Designing a minibinder for a tRNA-binding arm

A helical surface that mixes greasy and charged side chains poses a chemical problem: a binder has to cover the nonpolar parts while leaving the neighbouring charges either water or a suitable partner. The target here, the valyl-tRNA synthetase tRNA-binding arm domain-containing protein from Bacterioplanes sanyensis, offered such a surface, with leucines and a tyrosine set among acidic and basic residues.

The target sequence was: MADSAASQLNQEDDIERLQDQVNLLEQEAQKISNKLSNDGFVSRAPAAKIEAEKQRLEKCQNLAQHYRERILSIVRG

The starting design was an 83-residue minibinder: SRAARRLVIALRRLMRAINELERKARDGASTEELSRAFDEVMRRFDRVLRAMENSPPTRRQRRQIDYADRVLFRVYRALARAS

Modelled complex:
């Protein structure tokens, strides 16, 4: 009985925290994607730097997807 | 139940992967080594999430999952700064 109300409040706090993390990661992914689409950067940067940015983008997107899945698990469950 | 046992096993493996990731970060492992350990944690976490579809986690298990999420985010930020 008492656990039900406290549990709902904890779930709402968890969802808010996870959503903040998704928002941060999606904003960062957009910035990296814009950088990789910039002809000035792509034509001037060393190949290793470009590859590092691509790997960072992939991790960022995968982590955002992970947190989206975590939110869905909490909402459904 | 089999579903509960699967979640126990998946979470144990996730916690081992998280502990290994933290150890590598503490010991100054290379960015490449940290990146591989990070990806291993991501794979183990996916298995935990799938196991949770058929067995809701206990309060203790939820605390472990929350801890793993915090470590994962912290290491991501460290890797992002190094790039």
């Amino acid at each position: 009985m008492a656990d039900s109300a406290a549990s709902q409040l904890n779930q709402e706090d968890d969802i808010e925290r996870l959503q903040d993390q998704v928002n941060l990661l999606e904003q960062e992914a957009q910035k990296i994607s814009n950088k990789l689409s910039n002809d000035g950067f792509v034509s001037r940067a060393p190949a290793a730097k470009i590859e590092a940015e691509k790997q960072r983008l992939e991790k960022c997107q995968n982590l955002a997807q992970h947190y989206r899945e975590r939110i869905l698990s909490i909402v459904r469950g | 139940s089999r579903a509960a046992r699967r979640l126990v096993i998946a979470l144990r493996r996730l916690m081992r992967a998280i502990n290994e990731l933290e150890r590598k970060a503490r010991d100054g492992a290379s960015t490449e080594e940290l990146s591989r350990a990070f990806d291993e944690v991501m794979r183990r976490f996916d298995r935990v999430l799938r196991a949770m579809e058929n067995s809701p986690p206990t309060r203790r298990q939820r605390r472990q999952i929350d801890y793993a999420d915090r470590v994962l985010f912290r290491v991501y930020r460290a890797l992002a700064r190094a790039s």

Every structure and binding outcome described here was computed, with nothing measured in a laboratory. In the starting model, the binder lay against the target through its second and third helices. A script chose the edits, and each mutant was built from and compared with the current lead, the best design up to that point.

The first mutant carried D66N in helix 3. The binder's Asp66 had formed salt bridges with the target's Arg17 and Arg70, but also sat near the target's negatively charged Asp14. Predicted affinity rose, and this mutant became the current lead. Asn66 hydrogen-bonded to the same residues, so the neutral amide probably relieved a repulsion while keeping useful polar contacts.

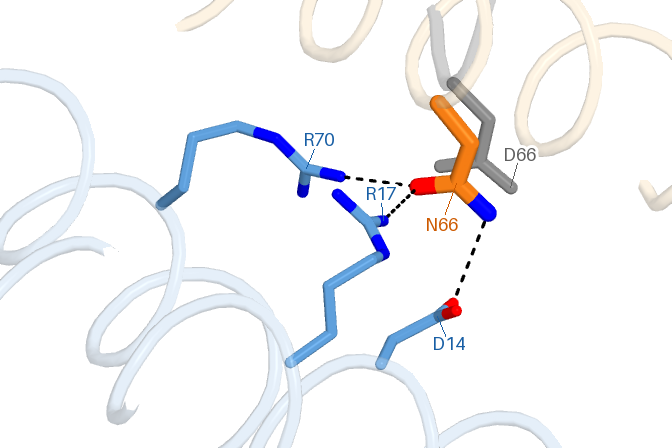
D66N beside target Asp14, Arg17 and Arg70, with the old side chain in gray, the new one in orange and target residues in blue. Only one of the repeated predictions is pictured each time, with dashes for its possible hydrogen bonds; the text follows the consensus of the predictions, so the two can differ.

The next mutant combined F38L, D69S, L72M and F73Y. On the target, Phe38 of the binder had touched Lys59 and Leu63, and Leu72 had met Leu63. Binder Asp69 had engaged target His66, Tyr67 and Arg70, while Phe73 lay against target Gln21, Leu25 and Tyr67. The mutant scored far below the current lead. It could not be placed reliably on the target, leaving no new contacts to interpret.

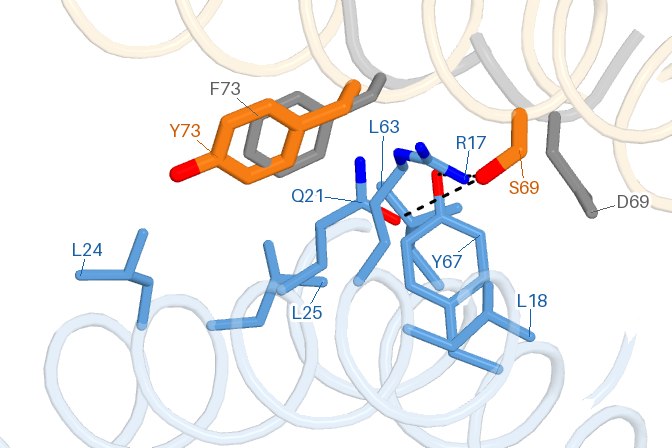
F73Y and D69S, with target residues including Gln21, Leu25 and Tyr67.

M42W replaced a helix 2 methionine that rested against the target's Asn62, Leu63 and His66. Predicted affinity fell sharply. Tryptophan touched the same residues, while binder Leu79 lost contact with target Lys59. The rigid ring may have fitted less easily than flexible methionine, though the contacts hardly explained so large a drop.

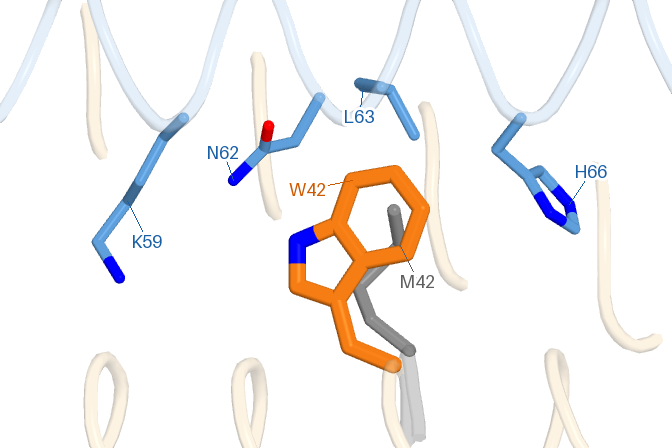
M42W near target Lys59, Asn62, Leu63 and His66.

D69R reversed a charge in helix 3, where the aspartate had hydrogen-bonded to target His66, lain against Tyr67 and formed a salt bridge with Arg70. The edit was predicted to impair binding severely. Arginine kept a hydrogen bond to His66 but put a positive charge beside target Arg70, which lost its contacts with binder Leu49 and Ile65. An attraction had probably become a repulsion.

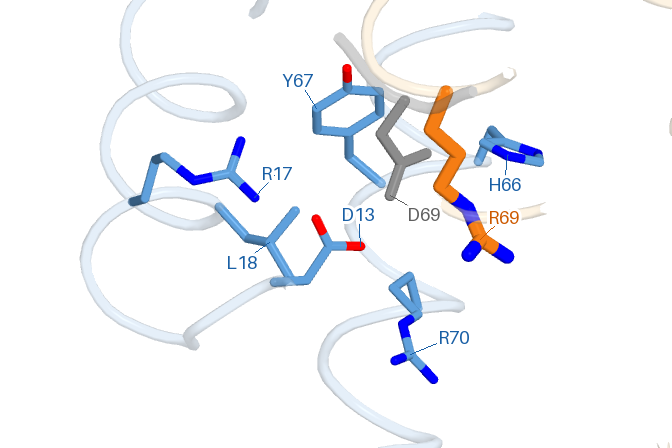
D69R, with target residues including His66, Tyr67 and Arg70.

S83Y changed the binder's terminal serine, which hydrogen-bonded to target Arg56 and, through the backbone, to Lys49. Predicted affinity was about the same, and the edit was not kept. Tyrosine instead lay along target Gln55, Arg56 and Lys59, suggesting either an even trade or a position that contributed little.

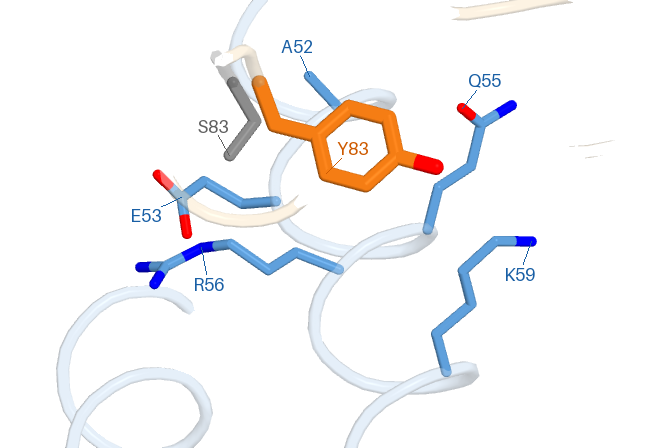
S83Y, with target residues including Gln55, Arg56 and Lys59.

S35Q, F45Q, R62W and D69N came together. Binder Ser35 had hydrogen-bonded to target Lys59, Phe45 had leaned on target His66, Arg62 had grazed target Ser7 and Asn10, and Asp69 had paired with target Arg70. This mutant scored far below the current lead. No dependable complex emerged, and the loss could not be assigned to any one edit.

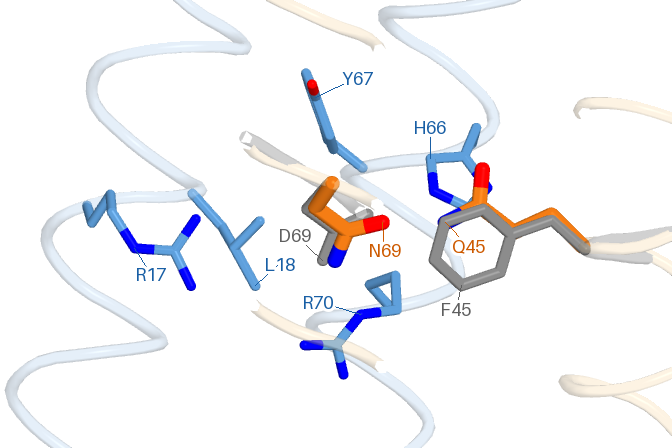
D69N and F45Q overlaid on the earlier design's pose, near target His66, Tyr67 and Arg70.

D69Y put an aromatic ring in place of the aspartate facing target His66, Tyr67 and Arg70. Predicted affinity fell steeply. Tyrosine touched all of these, reached target Leu18 and hydrogen-bonded to the His66 backbone, and new contacts appeared elsewhere. However, the salt bridge to target Arg70 was gone, as were binder Asn66's hydrogen bonds to target Arg17 and Arg70. Extra packing apparently could not replace that polar network.

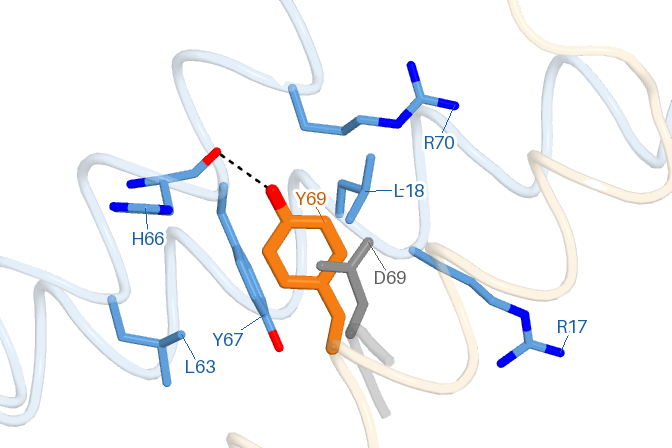
D69Y, with target residues including Leu18, His66, Tyr67 and Arg70.

Another mutant carried M52F, D69G, F73A and S83T. Binder Met52 had only brushed target Ser73, and Ser83 had bonded to target Lys49 and Arg56, while Asp69 and Phe73 both met target Tyr67. The combination was predicted to impair binding greatly, and its position on the target was uncertain. Removing a carboxylate and an aromatic ring together was a plausible cause.

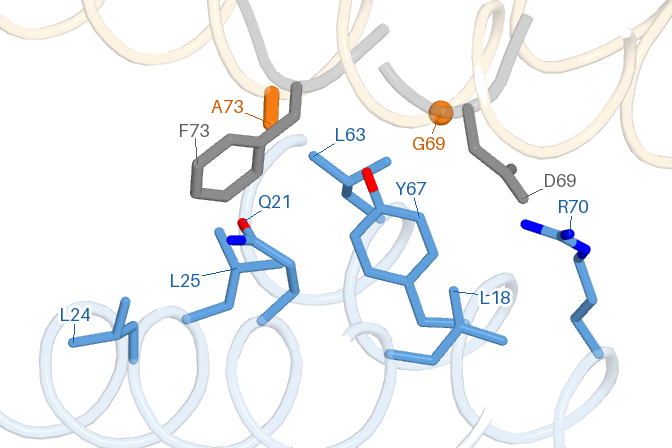
D69G and F73A, with target residues including Leu25, Tyr67 and Arg70.

D69N was then made alone, swapping the acid beside target His66 and Arg70 for an amide of nearly the same shape. It scored below the current lead. Asparagine stayed against target Tyr67 but lost the His66 hydrogen bond and the salt bridge, and binder Asn66 also let go of target Arg70. The penalty was milder than with arginine or tyrosine, suggesting that both charge and compact size mattered here.

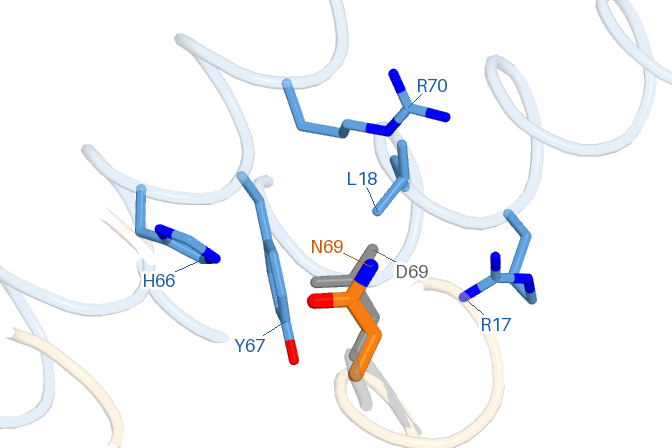
D69N near target Arg17, Leu18, His66, Tyr67 and Arg70.

M42I, I65E, R70Q and F73S spanned both contact helices. Binder Met42 had touched target Asn62, Leu63 and His66, Ile65 had met target Arg70, the binder's own Arg70 had sat against target Arg17, and Phe73 had covered the patch around target Leu25. Predicted affinity fell a long way, with no trustworthy arrangement of the chains. Any relief from separating the arginines was presumably outweighed.

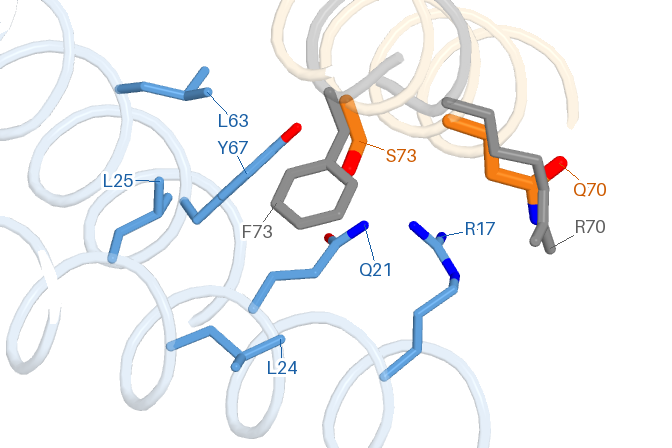
F73S and R70Q overlaid on the earlier design's pose, near target Arg17, Gln21, Leu25 and Tyr67.

Next came F38Y, F45Y, N66F and R70M. The phenylalanines had rested on target Lys59, Leu63 and His66, Asn66 had bonded to target Asp14, Arg17 and Arg70, and binder Arg70 had adjoined target Arg17. The mutant scored far below the current lead. Phe66 touched target Arg17 without hydrogen bonds, Tyr38 lost target Leu63, Tyr45 gained target Arg70, and Met70 found no steady partner. Binder Asp69 also lost its bond to target His66, so a thinner polar network may have contributed.

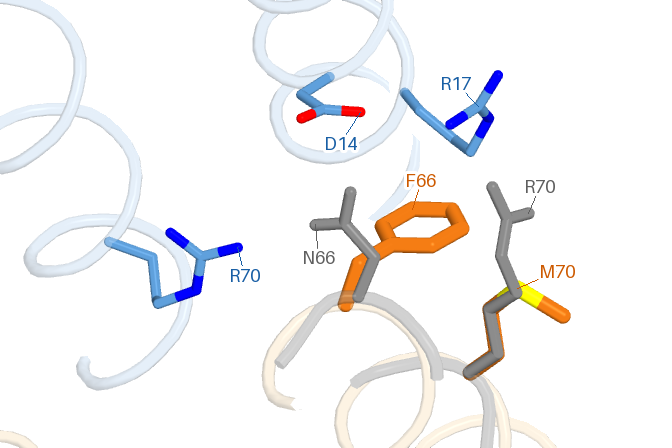
N66F and R70M near target Asp14, Arg17 and Arg70.

F38A, R62K, L72K and F73L followed. Binder Phe38 and Leu72 had shared target Leu63, Phe73 had lain over target Leu25 and Tyr67, and Arg62 had skimmed target Ser7 and Asn10. These edits were predicted to impair binding heavily. The model gave no clear placement, though smaller nonpolar side chains and a new charge would be expected to suit a leucine patch poorly.

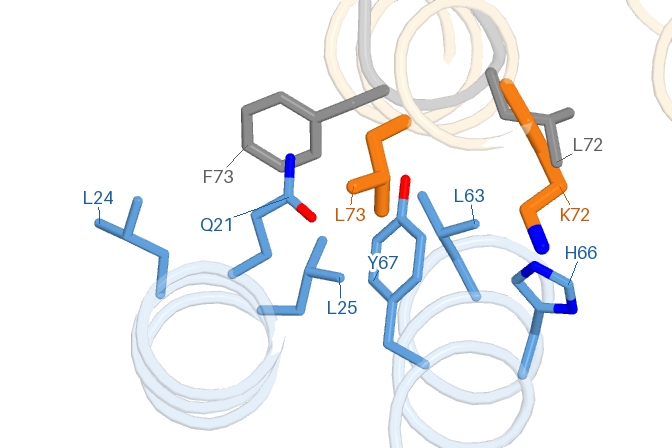
F73L and L72K overlaid on the earlier design's pose, near target Leu25, Leu63 and Tyr67.

M42T, I65Q and R70E were combined with Y76N. Binder Tyr76, in helix 3, had nestled among target Leu25, Lys59, Cys60 and Leu63 and hydrogen-bonded to Glu28. The other residues' partners included target His66, Arg70 and Arg17, respectively. Predicted affinity fell sharply, and the binding geometry was unresolved. Lost nonpolar packing was one possible reason.

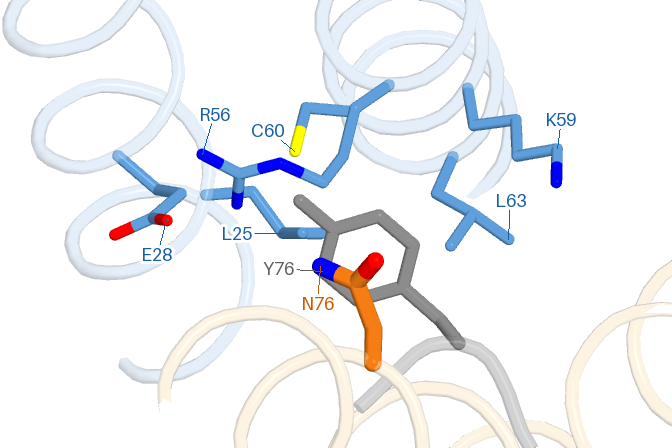
Y76N, with target residues including Leu25, Glu28, Cys60 and Leu63.

Another combination was F45G, P56R, Y76H and S83Q. Binder Phe45 had leaned on target His66, the loop residue Pro56 had no steady partner, Tyr76 had bonded to target Glu28, and Ser83 had bonded to target Lys49 and Arg56. The mutant scored above the current lead and replaced it, carrying these edits forward with D66N.

The binder's new Arg56 hydrogen-bonded to the backbone of target Gly77. His76 kept the Glu28 bond and the packing against target Leu25, Cys60 and Leu63, while Gly45 and Gln83 made only glancing contact. Binder Leu49 gained target Glu69 and Phe73 gained target Leu24, although Phe38 and Leu79 lost target Lys59. The loop contact or a small shift in seating may have helped, but no edit could be credited alone.

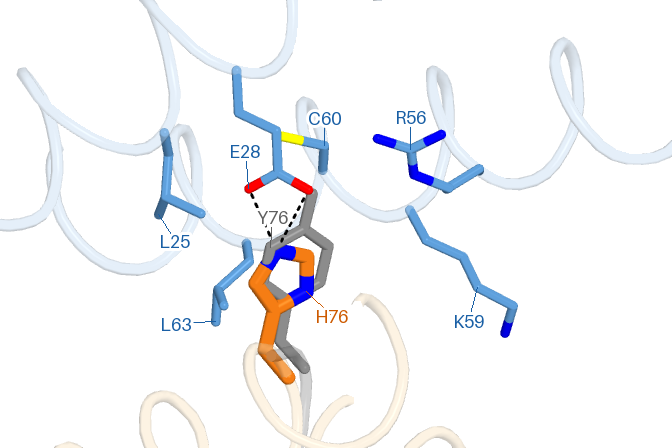
Y76H, with target residues including Leu25, Glu28, Cys60 and Leu63.

D46S, R56G, R59L and L72N were made on this new background. Binder Asp46 had sat near the like charge of target Glu69, Arg56 had reached target Gly77, Arg59 had grazed target Asn10, and Leu72 had touched target Leu63. Predicted affinity fell steeply. With no reliable complex to inspect, losing the loop bond or the leucine contact remained only a possible explanation.

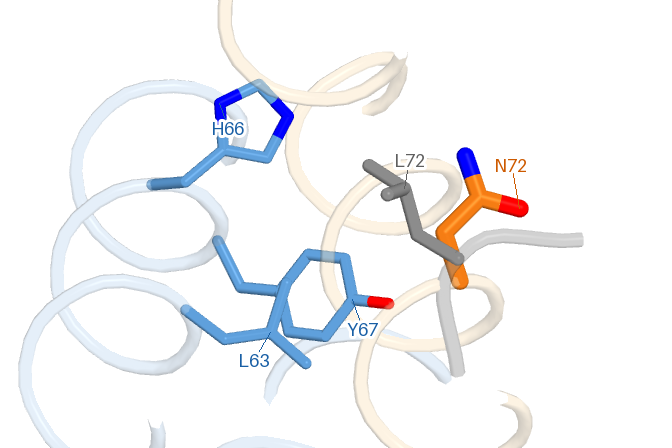
L72N overlaid on the earlier design's pose, near target Leu63, His66 and Tyr67.

G45R added a long side chain in helix 2, where glycine had scarcely met target His66. It was predicted to impair binding severely. Arginine lay against His66 and bonded to its backbone, but came close to target Arg70, and binder Asp69 lost its His66 hydrogen bond and its packing against that arginine. The added positive charge probably disturbed the network around Asp69.

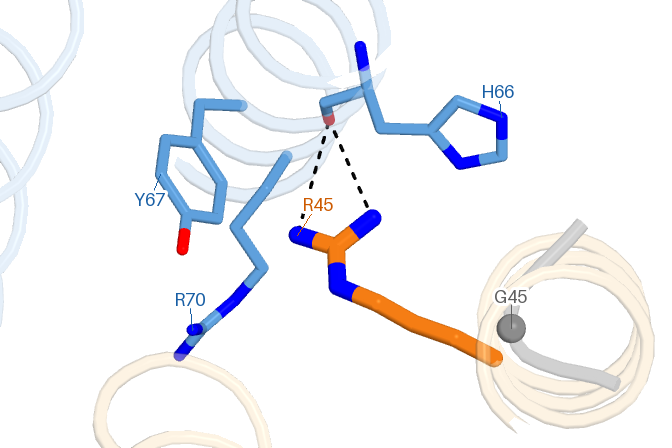
G45R near target His66, Tyr67 and Arg70.

N54R changed a helix 2 residue with no lasting target contact. The mutant scored about level with the current lead and was not carried forward. Arginine found no steady partner either, which likely explained the lack of effect.

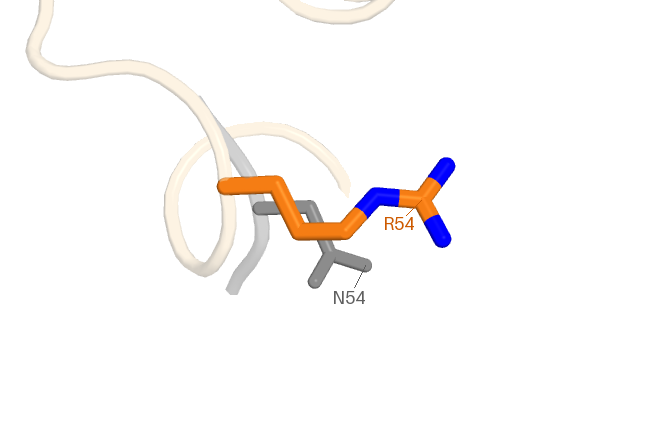
N54R, with no target residue close enough to be drawn.

R56H, N66E, F73V and H76R were tried together. Binder Arg56 had bonded to target Gly77 and Asn66 to target Asp14 and Arg70, while Phe73 and His76 shared the patch around target Leu25. Predicted affinity fell greatly, and no convincing placement was found. An acid near target Asp14 and poorer coverage of the leucines could both have contributed.

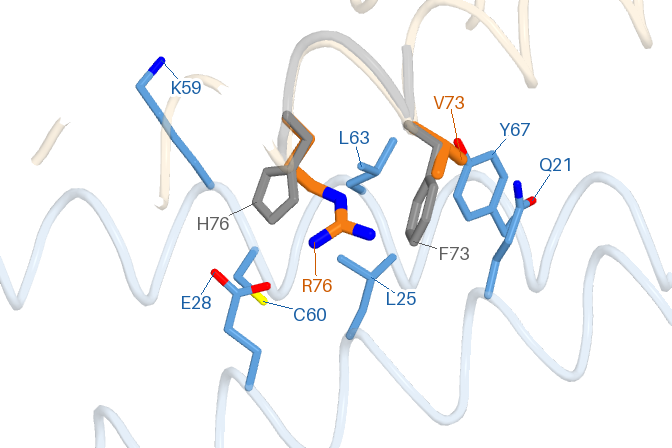
H76R and F73V, with target residues including Leu25, Glu28, Leu63 and Tyr67.

L49I, N66D, D69E and L72I each exchanged a residue for a close relative. Binder Leu49 had touched target Glu69 and Arg70, Asn66 and Asp69 had both engaged that arginine, and Leu72 had met target Leu63. The mutant scored far below the current lead, with no well-defined complex. It undid the earlier favorable D66N edit, but altered side-chain length and branching may also have mattered.

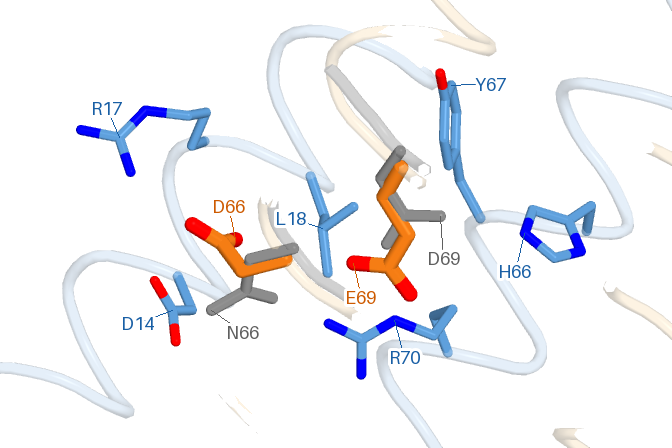
D69E and N66D overlaid on the earlier design's pose, near target Asp14, Arg17, His66 and Arg70.

The best design overall carried F45G, P56R, D66N, Y76H and S83Q. It scored far above the starting design, and its interface was predicted with confidence.

Its sequence was: SRAARRLVIALRRLMRAINELERKARDGASTEELSRAFDEVMRRGDRVLRAMENSRPTRRQRRQINYADRVLFRVHRALARAQ

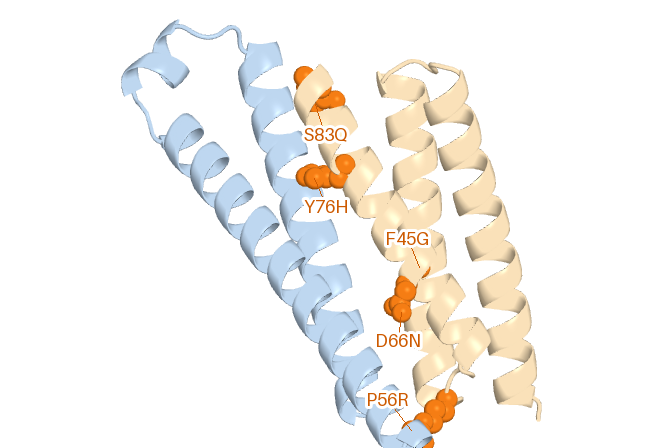
The whole final complex, with the target in pale blue, the binder in pale orange and side chains that differ from the start as orange spheres.

Against this target, the predictions most clearly favored aspartate at binder position 69, where a short acid could engage both His66 and Arg70 of the target. Asparagine, tyrosine and arginine each scored lower there. At binder position 66 they preferred neutral asparagine to aspartate, probably because target Asp14 lay so near the arginines.

For the nonpolar surface around target Leu25, Leu63 and Tyr67, the favored designs kept binder Phe38, Met42, Leu72 and Phe73, although only Met42 was tested alone. They also had a ring at position 76 that could hydrogen-bond to target Glu28, and Ser35 and Asp39 facing target Lys59. Binder Gly45, Arg56, His76 and Gln83 were supported only as a set. The predictions argued against tryptophan at binder position 42, arginine at 45 or 69 beside the target's Arg70, and combinations that stripped nonpolar side chains from the contact helices.